Client: The target is a Mn-dependent DtxR family transcriptional regulator from Amorphus.

Target sequence: MHLTDQEFDVLAALARLHNDHGEYIAADTLAGTVSGSDRRVVANVLHGLSDKQCVEFDDQDRVTITEAGAAALKAI

Starting minibinder: SMEEVKRKFKEFEKRTEEVIEELKRRANGKNAPSQLEKIKIAKNLVKEVKKAVDAGFKVTLRIRRDGDWAVLTAVYVDEKGKLIPLIAHINLN

Here is the predicted structure of the unmutated complex.
């Protein structure tokens, strides 16, 4: 699995929030913790991560990291 | 190998010092306290990453520049199998 630098940064930020707050994190909350703070950019990155099966969305625009996402962060 | 991790950590330290120097270069009367706090954040991150490297964990390290932002990221798996991300998002202004 290859992640762009932006995808890696967003996914790592999600993993940190997951550790602190539990399974599902509001996409707006995540956007507030990522550089640039542009909600639309983060949303596009999250959709790219979802296409790569590294995150899952629920019905309430909340997102969680998957096992594939965790593995992608551990890749060197 | 842990030799490669240690080599990458030394590069991470060097690149983080470059971020710190840029924060200093951009400091002015308006932002000096903020720049000092950002320098502390960067130094604390490196200290925490060093602890993980010294403990023998295989840490994945990245530094990215995105305009006026520097993003410093370290990820490792701790002794309990938990994924640990260490992250600093630093606006250089």

Consultant: All structures and binding effects here are computed rather than measured, and they may be mistaken.

Client: What happens with Val77 to Asn, in the binder's second strand?

Consultant: The starting design has no reliable placement on the target, so its residues have no known partners. The swap is predicted to be neutral. Asn77 touches and hydrogen-bonds to target Lys74, apparently without a net gain, and the parent sequence stays as it is.

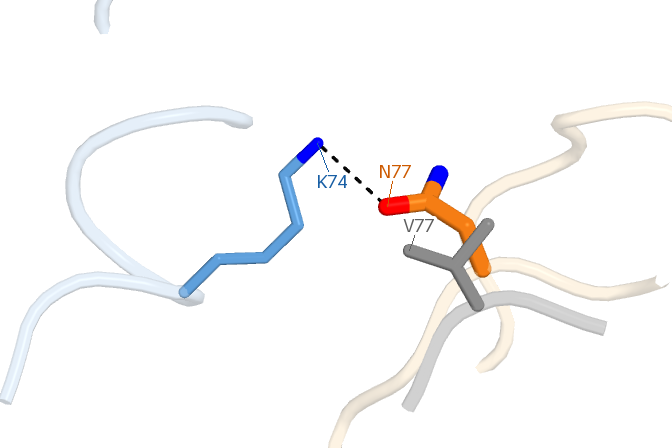
Val77 to Asn near target Lys74, with the old side chain gray, the new one orange and target residues blue. In every panel, a dashed line is a polar contact in that particular model; only those that persist from model to model count as bonds in the text.

Client: And Leu83 to Ser, in the third strand?

Consultant: With Leu83's contacts unknown, this variant is predicted to bind worse. It has no dependable pose either, though a small hydroxyl side chain may offer too little nonpolar surface.

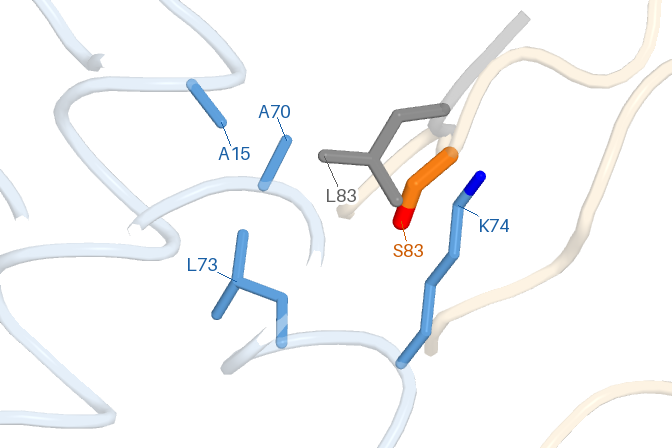
Leu83 to Ser, with target Ala15, Ala70, Leu73 and Lys74.

Client: What about Val75 to Gln, back in the second strand?

Consultant: Val75 has no assigned partner. Predicted binding is reduced, and the placement remains uncertain. Possibly a long, polar amide suits this spot less than a compact hydrocarbon.

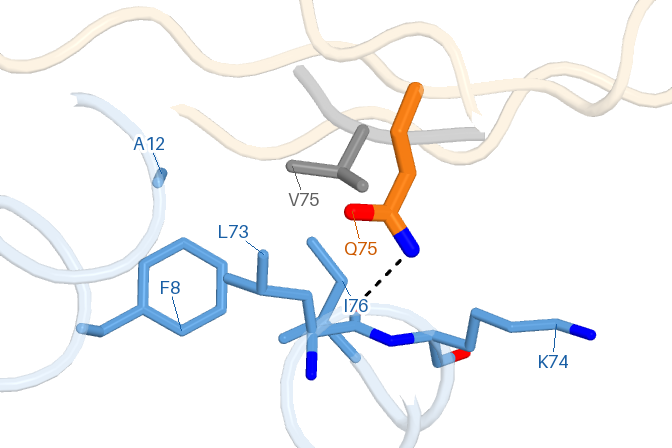
Val75 to Gln, with target Phe8, Ala12, Leu73, Lys74 and Ile76.

Client: How does Trp69 to Ser fare, in the same strand?

Consultant: Trp69's contacts are also undefined, and the swap is predicted to be deleterious. Serine gives up a broad aromatic surface, but without a credible pose that is only a guess at the cause.

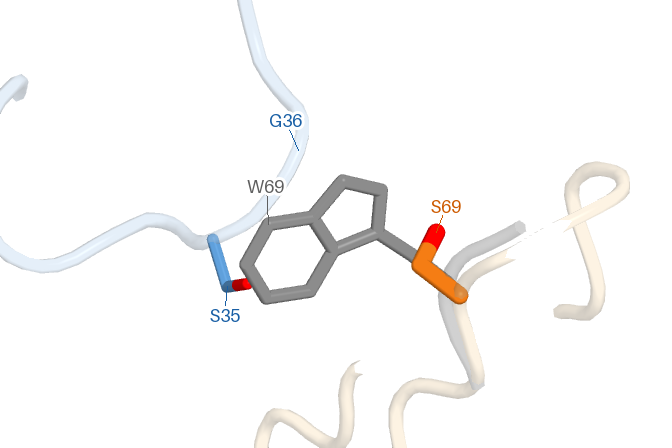
Trp69 to Ser, with target Ser35 and Gly36.

Client: Suppose we swap Leu83 to Ile?

Consultant: Leu83 is still without known partners. Predicted binding is essentially unchanged, and no firm pose appears. Isoleucine keeps leucine's size and hydrophobicity, which may be why it is tolerated where serine is not.

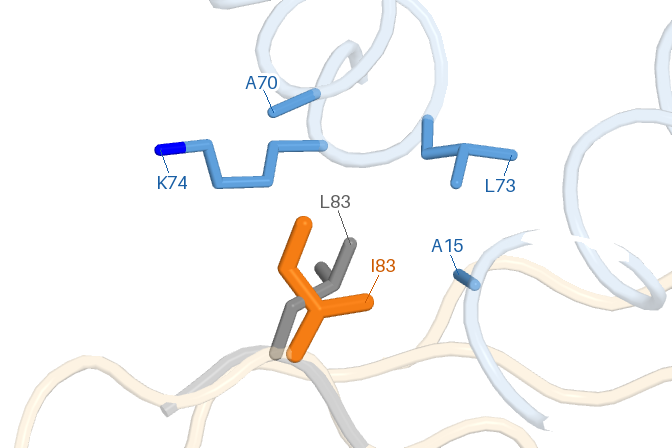
Leu83 to Ile, with target Ala15, Ala70, Leu73 and Lys74.

Client: What does Ile87 to Met do, further along the third strand?

Consultant: Nothing can be said of Ile87's contacts, and the swap is predicted to be neutral. Met87 lies against Asp9, Ala12, Ala13 and Arg16 on a target helix. One nonpolar side chain probably serves about as well as the other, and the parent sequence keeps isoleucine.

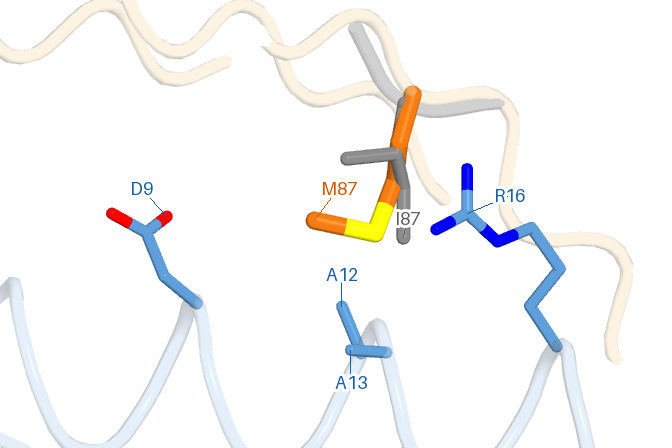
Ile87 to Met, with target Asp9, Ala12, Ala13 and Arg16.

Client: And Pro85 to Glu, also in that strand?

Consultant: Pro85 has no established neighbors on the target. The swap is predicted to destabilize the complex, whose arrangement stays unresolved. Losing the rigid ring or adding a charge could be responsible.

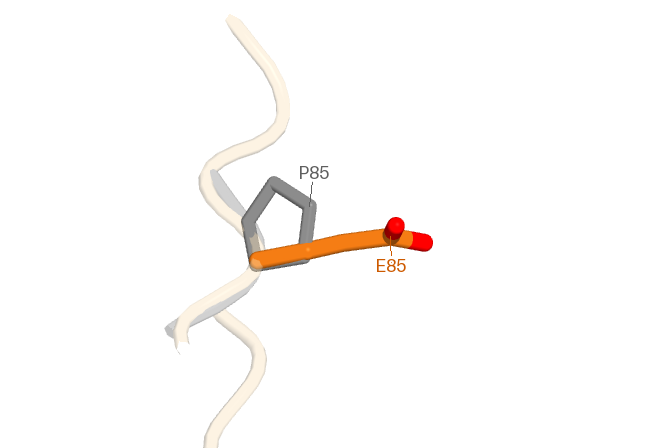
Pro85 to Glu, with the old binder laid onto the new pose and no target residue near enough to draw.

Client: What about a charge at position 83, with Leu83 to Glu?

Consultant: Leu83's partners remain undetermined, and this variant is predicted to bind worse, again without a trustworthy pose. Taken with serine and isoleucine, it suggests that the position prefers a nonpolar side chain.

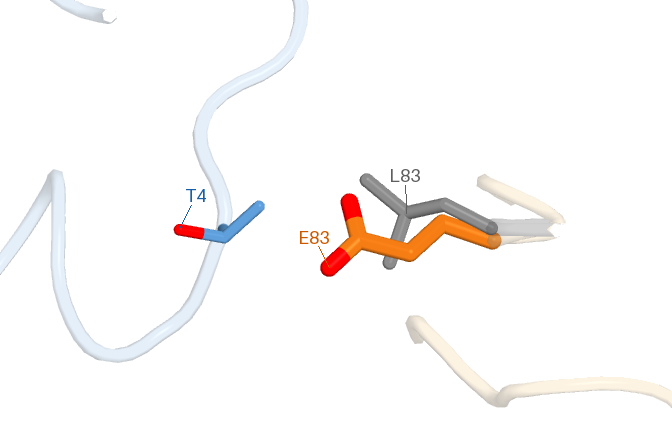
Leu83 to Glu, with the old binder laid onto the new pose and target Thr4 drawn.

Client: How about Thr73 to Ile, in the second strand?

Consultant: Thr73 has no defined contacts. The modelled interface improves, and this variant becomes the parent sequence. The binder now has a credible pose, with Ile73 against target Phe8, Asp9 and Ala12. Isoleucine keeps the branched shape that suits a strand while replacing the hydroxyl with hydrocarbon, which likely fits better beside the phenyl ring and the alanine methyl.

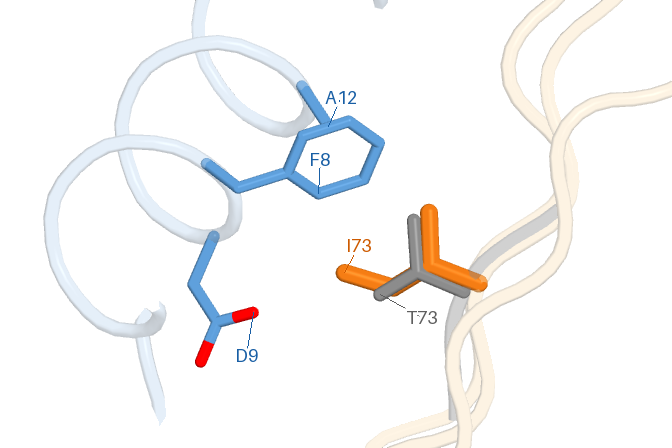
Thr73 to Ile, with target Phe8, Asp9 and Ala12.

Client: With Ile73 in place, what does Asp66 to Asn do?

Consultant: Asp66, in the first strand, makes no persistent contact with the target. The swap is predicted to stabilize the complex and joins the parent sequence. Asn66 hydrogen-bonds to the backbone of Gly36 in a target loop. An amide can donate a hydrogen bond where a carboxylate cannot, and shedding negative charge may also help against this acidic target.

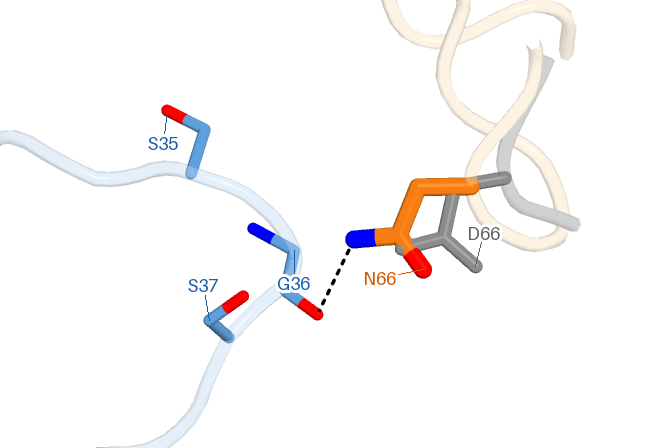
Asp66 to Asn, with target Ser35, Gly36 and Ser37.

Client: What happens with Pro85 to Ala?

Consultant: In the current parent sequence, Pro85 rests on target Ala15 and Arg16. Predicted binding is sharply reduced. Ala85 reaches only Arg16, and contacts shift elsewhere: binder Thr60 loses its hydrogen bond to the target Lys74 backbone, Trp69 leaves target Gly36, and Val75 trades target Phe8 for Leu73. Binder Leu83 and Ile87 pick up target Ala15 and Ala13, respectively, without making up the loss. Since glutamate is also disfavored, proline's ring may both fill the space and hold the strand in shape.

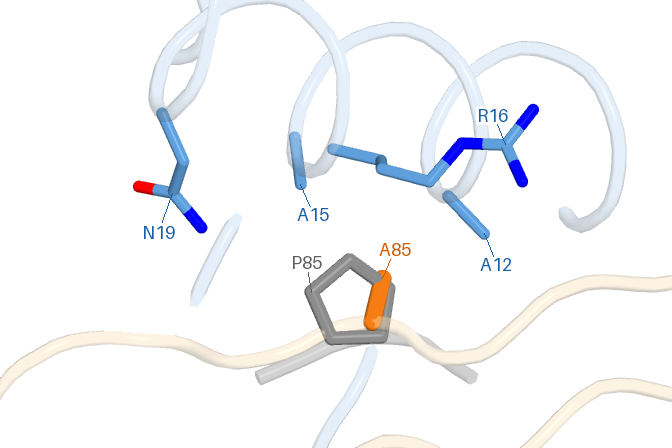
Pro85 to Ala, with target Ala12, Ala15, Arg16 and Asn19.

Client: And Val71 to Phe, in the second strand?

Consultant: Val71 only grazes target Asp9. The swap is predicted to be neutral and is not kept. Phe71 reaches target Gly36, while binder Arg62 gains a salt bridge to target Asp5, Arg64 meets target Gln6, and Thr60 hydrogen-bonds to the target Ala75 backbone. Binder Ile73 loses target Ala12, however, so the gains and losses may cancel.

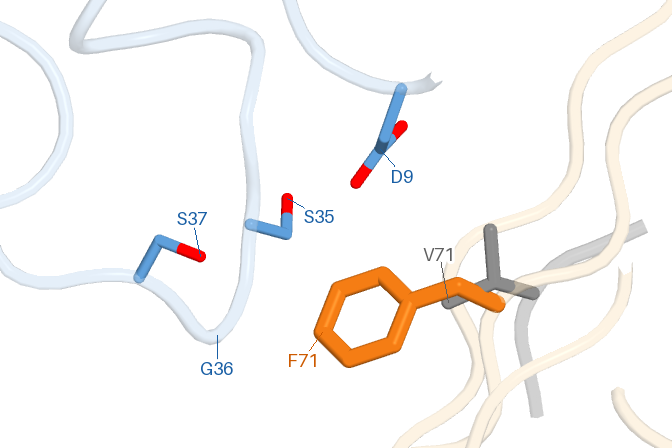
Val71 to Phe, with target Asp9, Ser35, Gly36 and Ser37.

Client: What does Leu83 to Phe do?

Consultant: Leu83 now sits against target Ala70 and Lys74, with a backbone hydrogen bond to target Asn19. The variant is predicted to bind far worse and no longer has a reliable pose. Being nonpolar seems insufficient here: the site probably takes a medium aliphatic side chain more readily than a wide, rigid ring.

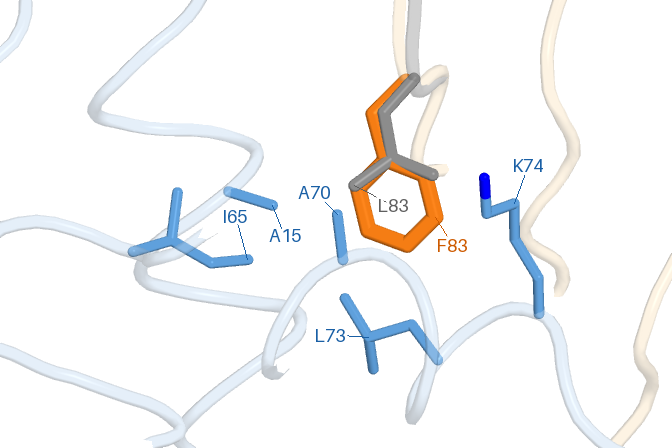
Leu83 to Phe, with the variant laid onto the earlier design's pose beside target Ala15, Ile65, Ala70, Leu73 and Lys74.

Client: What about its neighbor, Ile84 to Met?

Consultant: Ile84 just brushes target Asn19. The swap is predicted to be deleterious. Met84 makes the same faint contact, and binder Thr60 gains a hydrogen bond to the target Ala75 backbone, so the contacts do not explain the decline.

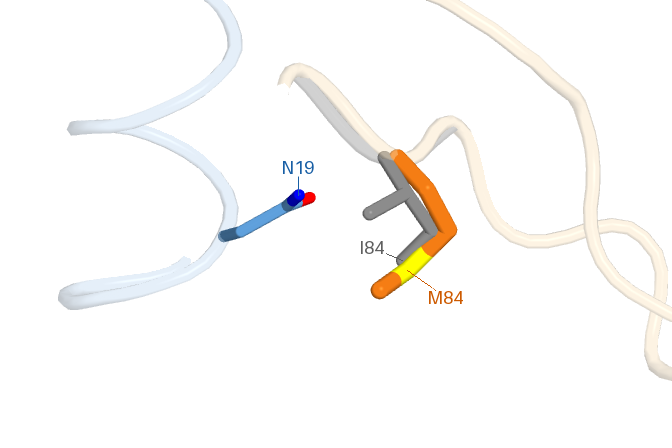
Ile84 to Met, with target Asn19.

Client: How does Val75 to Thr fare?

Consultant: Val75 leans on target Phe8. The modelled interface deteriorates badly, and the binder's placement becomes uncertain. Threonine is nearly the same shape as valine, with a hydroxyl in place of one methyl. Together with the glutamine variant, that points to a cost for putting polar groups against this hydrophobic patch.

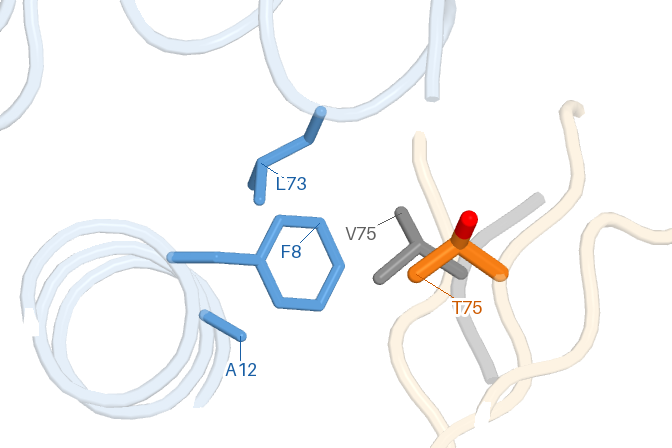
Val75 to Thr, with target Phe8, Ala12 and Leu73.

Client: And Val59 to Ile, in the loop before the first strand?

Consultant: Val59 has no lasting contact with the target. The swap is predicted to destabilize the complex severely. Ile59 makes no steady contact either, and binder Arg64 even gains a salt bridge to target Asp5. The contacts leave this unexplained, though the extra carbon might disturb the binder's own packing.

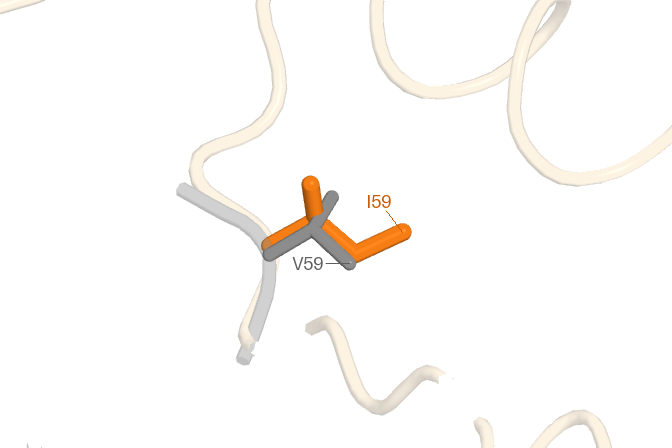
Val59 to Ile, with no target residue near enough to draw.

Client: What happens with Arg64 to Lys, in the first strand?

Consultant: Arg64 lies against target Asp5 and forms a salt bridge with target Asp9. Predicted binding is greatly reduced, and no convincing pose remains. Lysine keeps the positive charge, so charge alone appears not to be enough. What is missing may be arginine's flat guanidinium group, which can pack as well as hydrogen-bond.

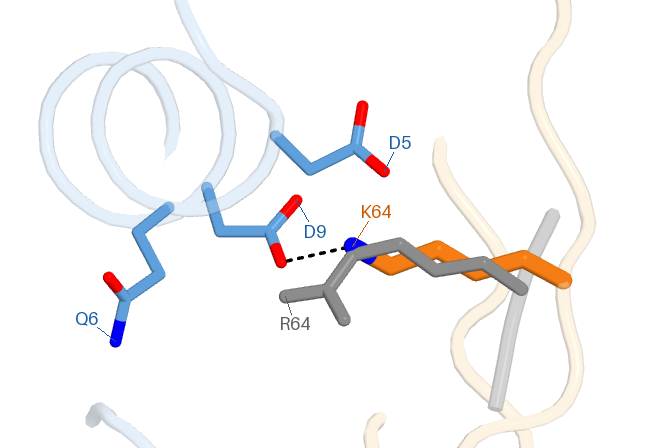
Arg64 to Lys, with target Asp5, Gln6 and Asp9.

Client: And Arg64 to Tyr?

Consultant: This starts from the same arginine, touching target Asp5 and paired with Asp9. The variant is predicted to bind far better and becomes the parent sequence. Tyr64 spreads across target Asp5, Gln6 and Asp9 and hydrogen-bonds to Asp9. Nearby, binder Arg62 gains a salt bridge to target Asp5 and hydrogen bonds to the backbone of target Leu3 and Thr4, although binder Ile73 loses target Ala12. A flat side chain with a hydrogen-bond donor would fit the results for arginine, lysine and tyrosine alike, and the repositioning of Arg62 may add to the gain.

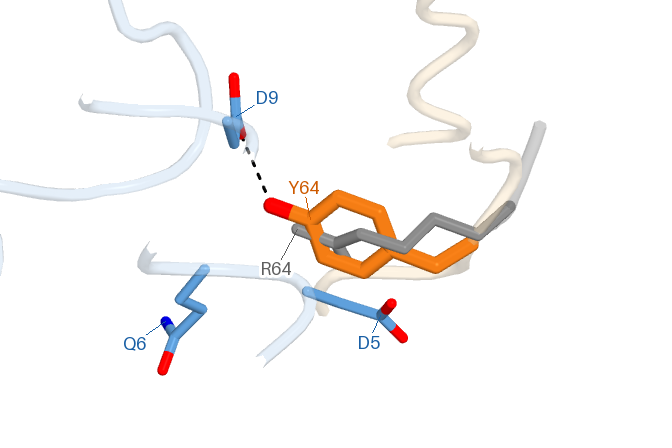
Arg64 to Tyr, with target Asp5, Gln6 and Asp9.

Client: What does His89 to Arg do, in the third strand?

Consultant: His89 hydrogen-bonds to target Asp9 and touches target Ser35. Predicted binding is about unchanged, so histidine stays. Arg89 forms a salt bridge with Asp9, hydrogen-bonds to the target Thr33 backbone and contacts target Val34 and Ser35. It also comes close to target Arg16, and repulsion between the like charges may offset those gains.

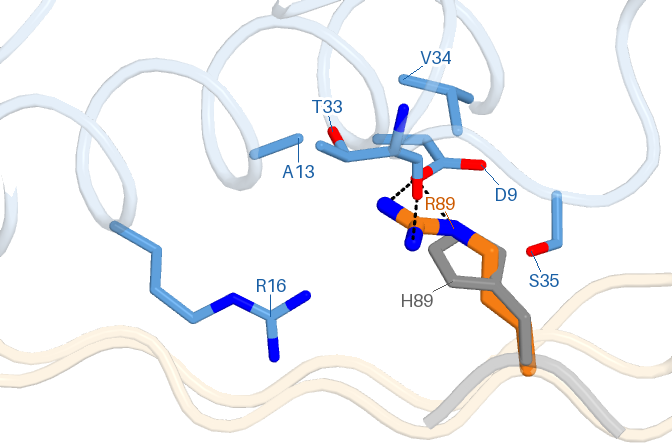
His89 to Arg, with target Asp9, Ala13, Arg16, Thr33, Val34 and Ser35.

Client: Which design comes out best overall?

Consultant: The one carrying Thr73 to Ile, Asp66 to Asn and Arg64 to Tyr. It is predicted to bind far better than the starting design, and its modelled interface is confident.

Final sequence: SMEEVKRKFKEFEKRTEEVIEELKRRANGKNAPSQLEKIKIAKNLVKEVKKAVDAGFKVTLRIYRNGDWAVLIAVYVDEKGKLIPLIAHINLN

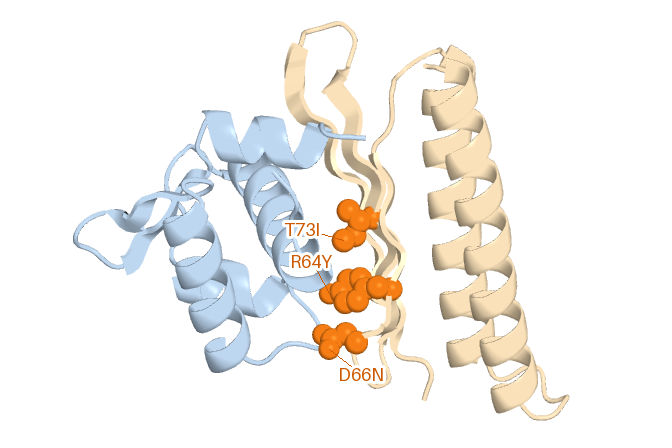
The final complex, with the target pale blue, the binder pale orange and the side chains that differ from the start as orange spheres.

Client: So what does this target want from a binder?

Consultant: The predictions favor a sheet with a nonpolar center laid across the target's helices. Binder Ile73 and Val75 cover target Phe8, while Pro85 and Ile87 cover the stretch from target Ala12 to Arg16. Position 85 does best with proline among the residues tried, and position 87 also accepts methionine. Position 83 favors a leucine-sized aliphatic side chain beside target Ala70 and Lys74.

Around that center, the predictions favor well-placed hydrogen-bond donors. Binder Tyr64 supplies a flat ring and a hydroxyl at target Asp9, which His89 also engages, and Arg62 pairs with target Asp5. Binder Asn66 offers a neutral amide to target Gly36 and Ser37, with the bulky Trp69 alongside. Binder Thr60 and Lys8 hydrogen-bond to the backbone at the target's C-terminal end, though neither they nor Arg62 are tested by a swap.

The predictions disfavor polar side chains at binder positions 73, 75 and 83, phenylalanine at 83, lysine at 64, serine at 69, and replacing Pro85. Even conservative swaps at Val59 and Ile84, which have little or no target contact, carry a predicted cost, and an added salt bridge is no guarantee of a better modelled complex.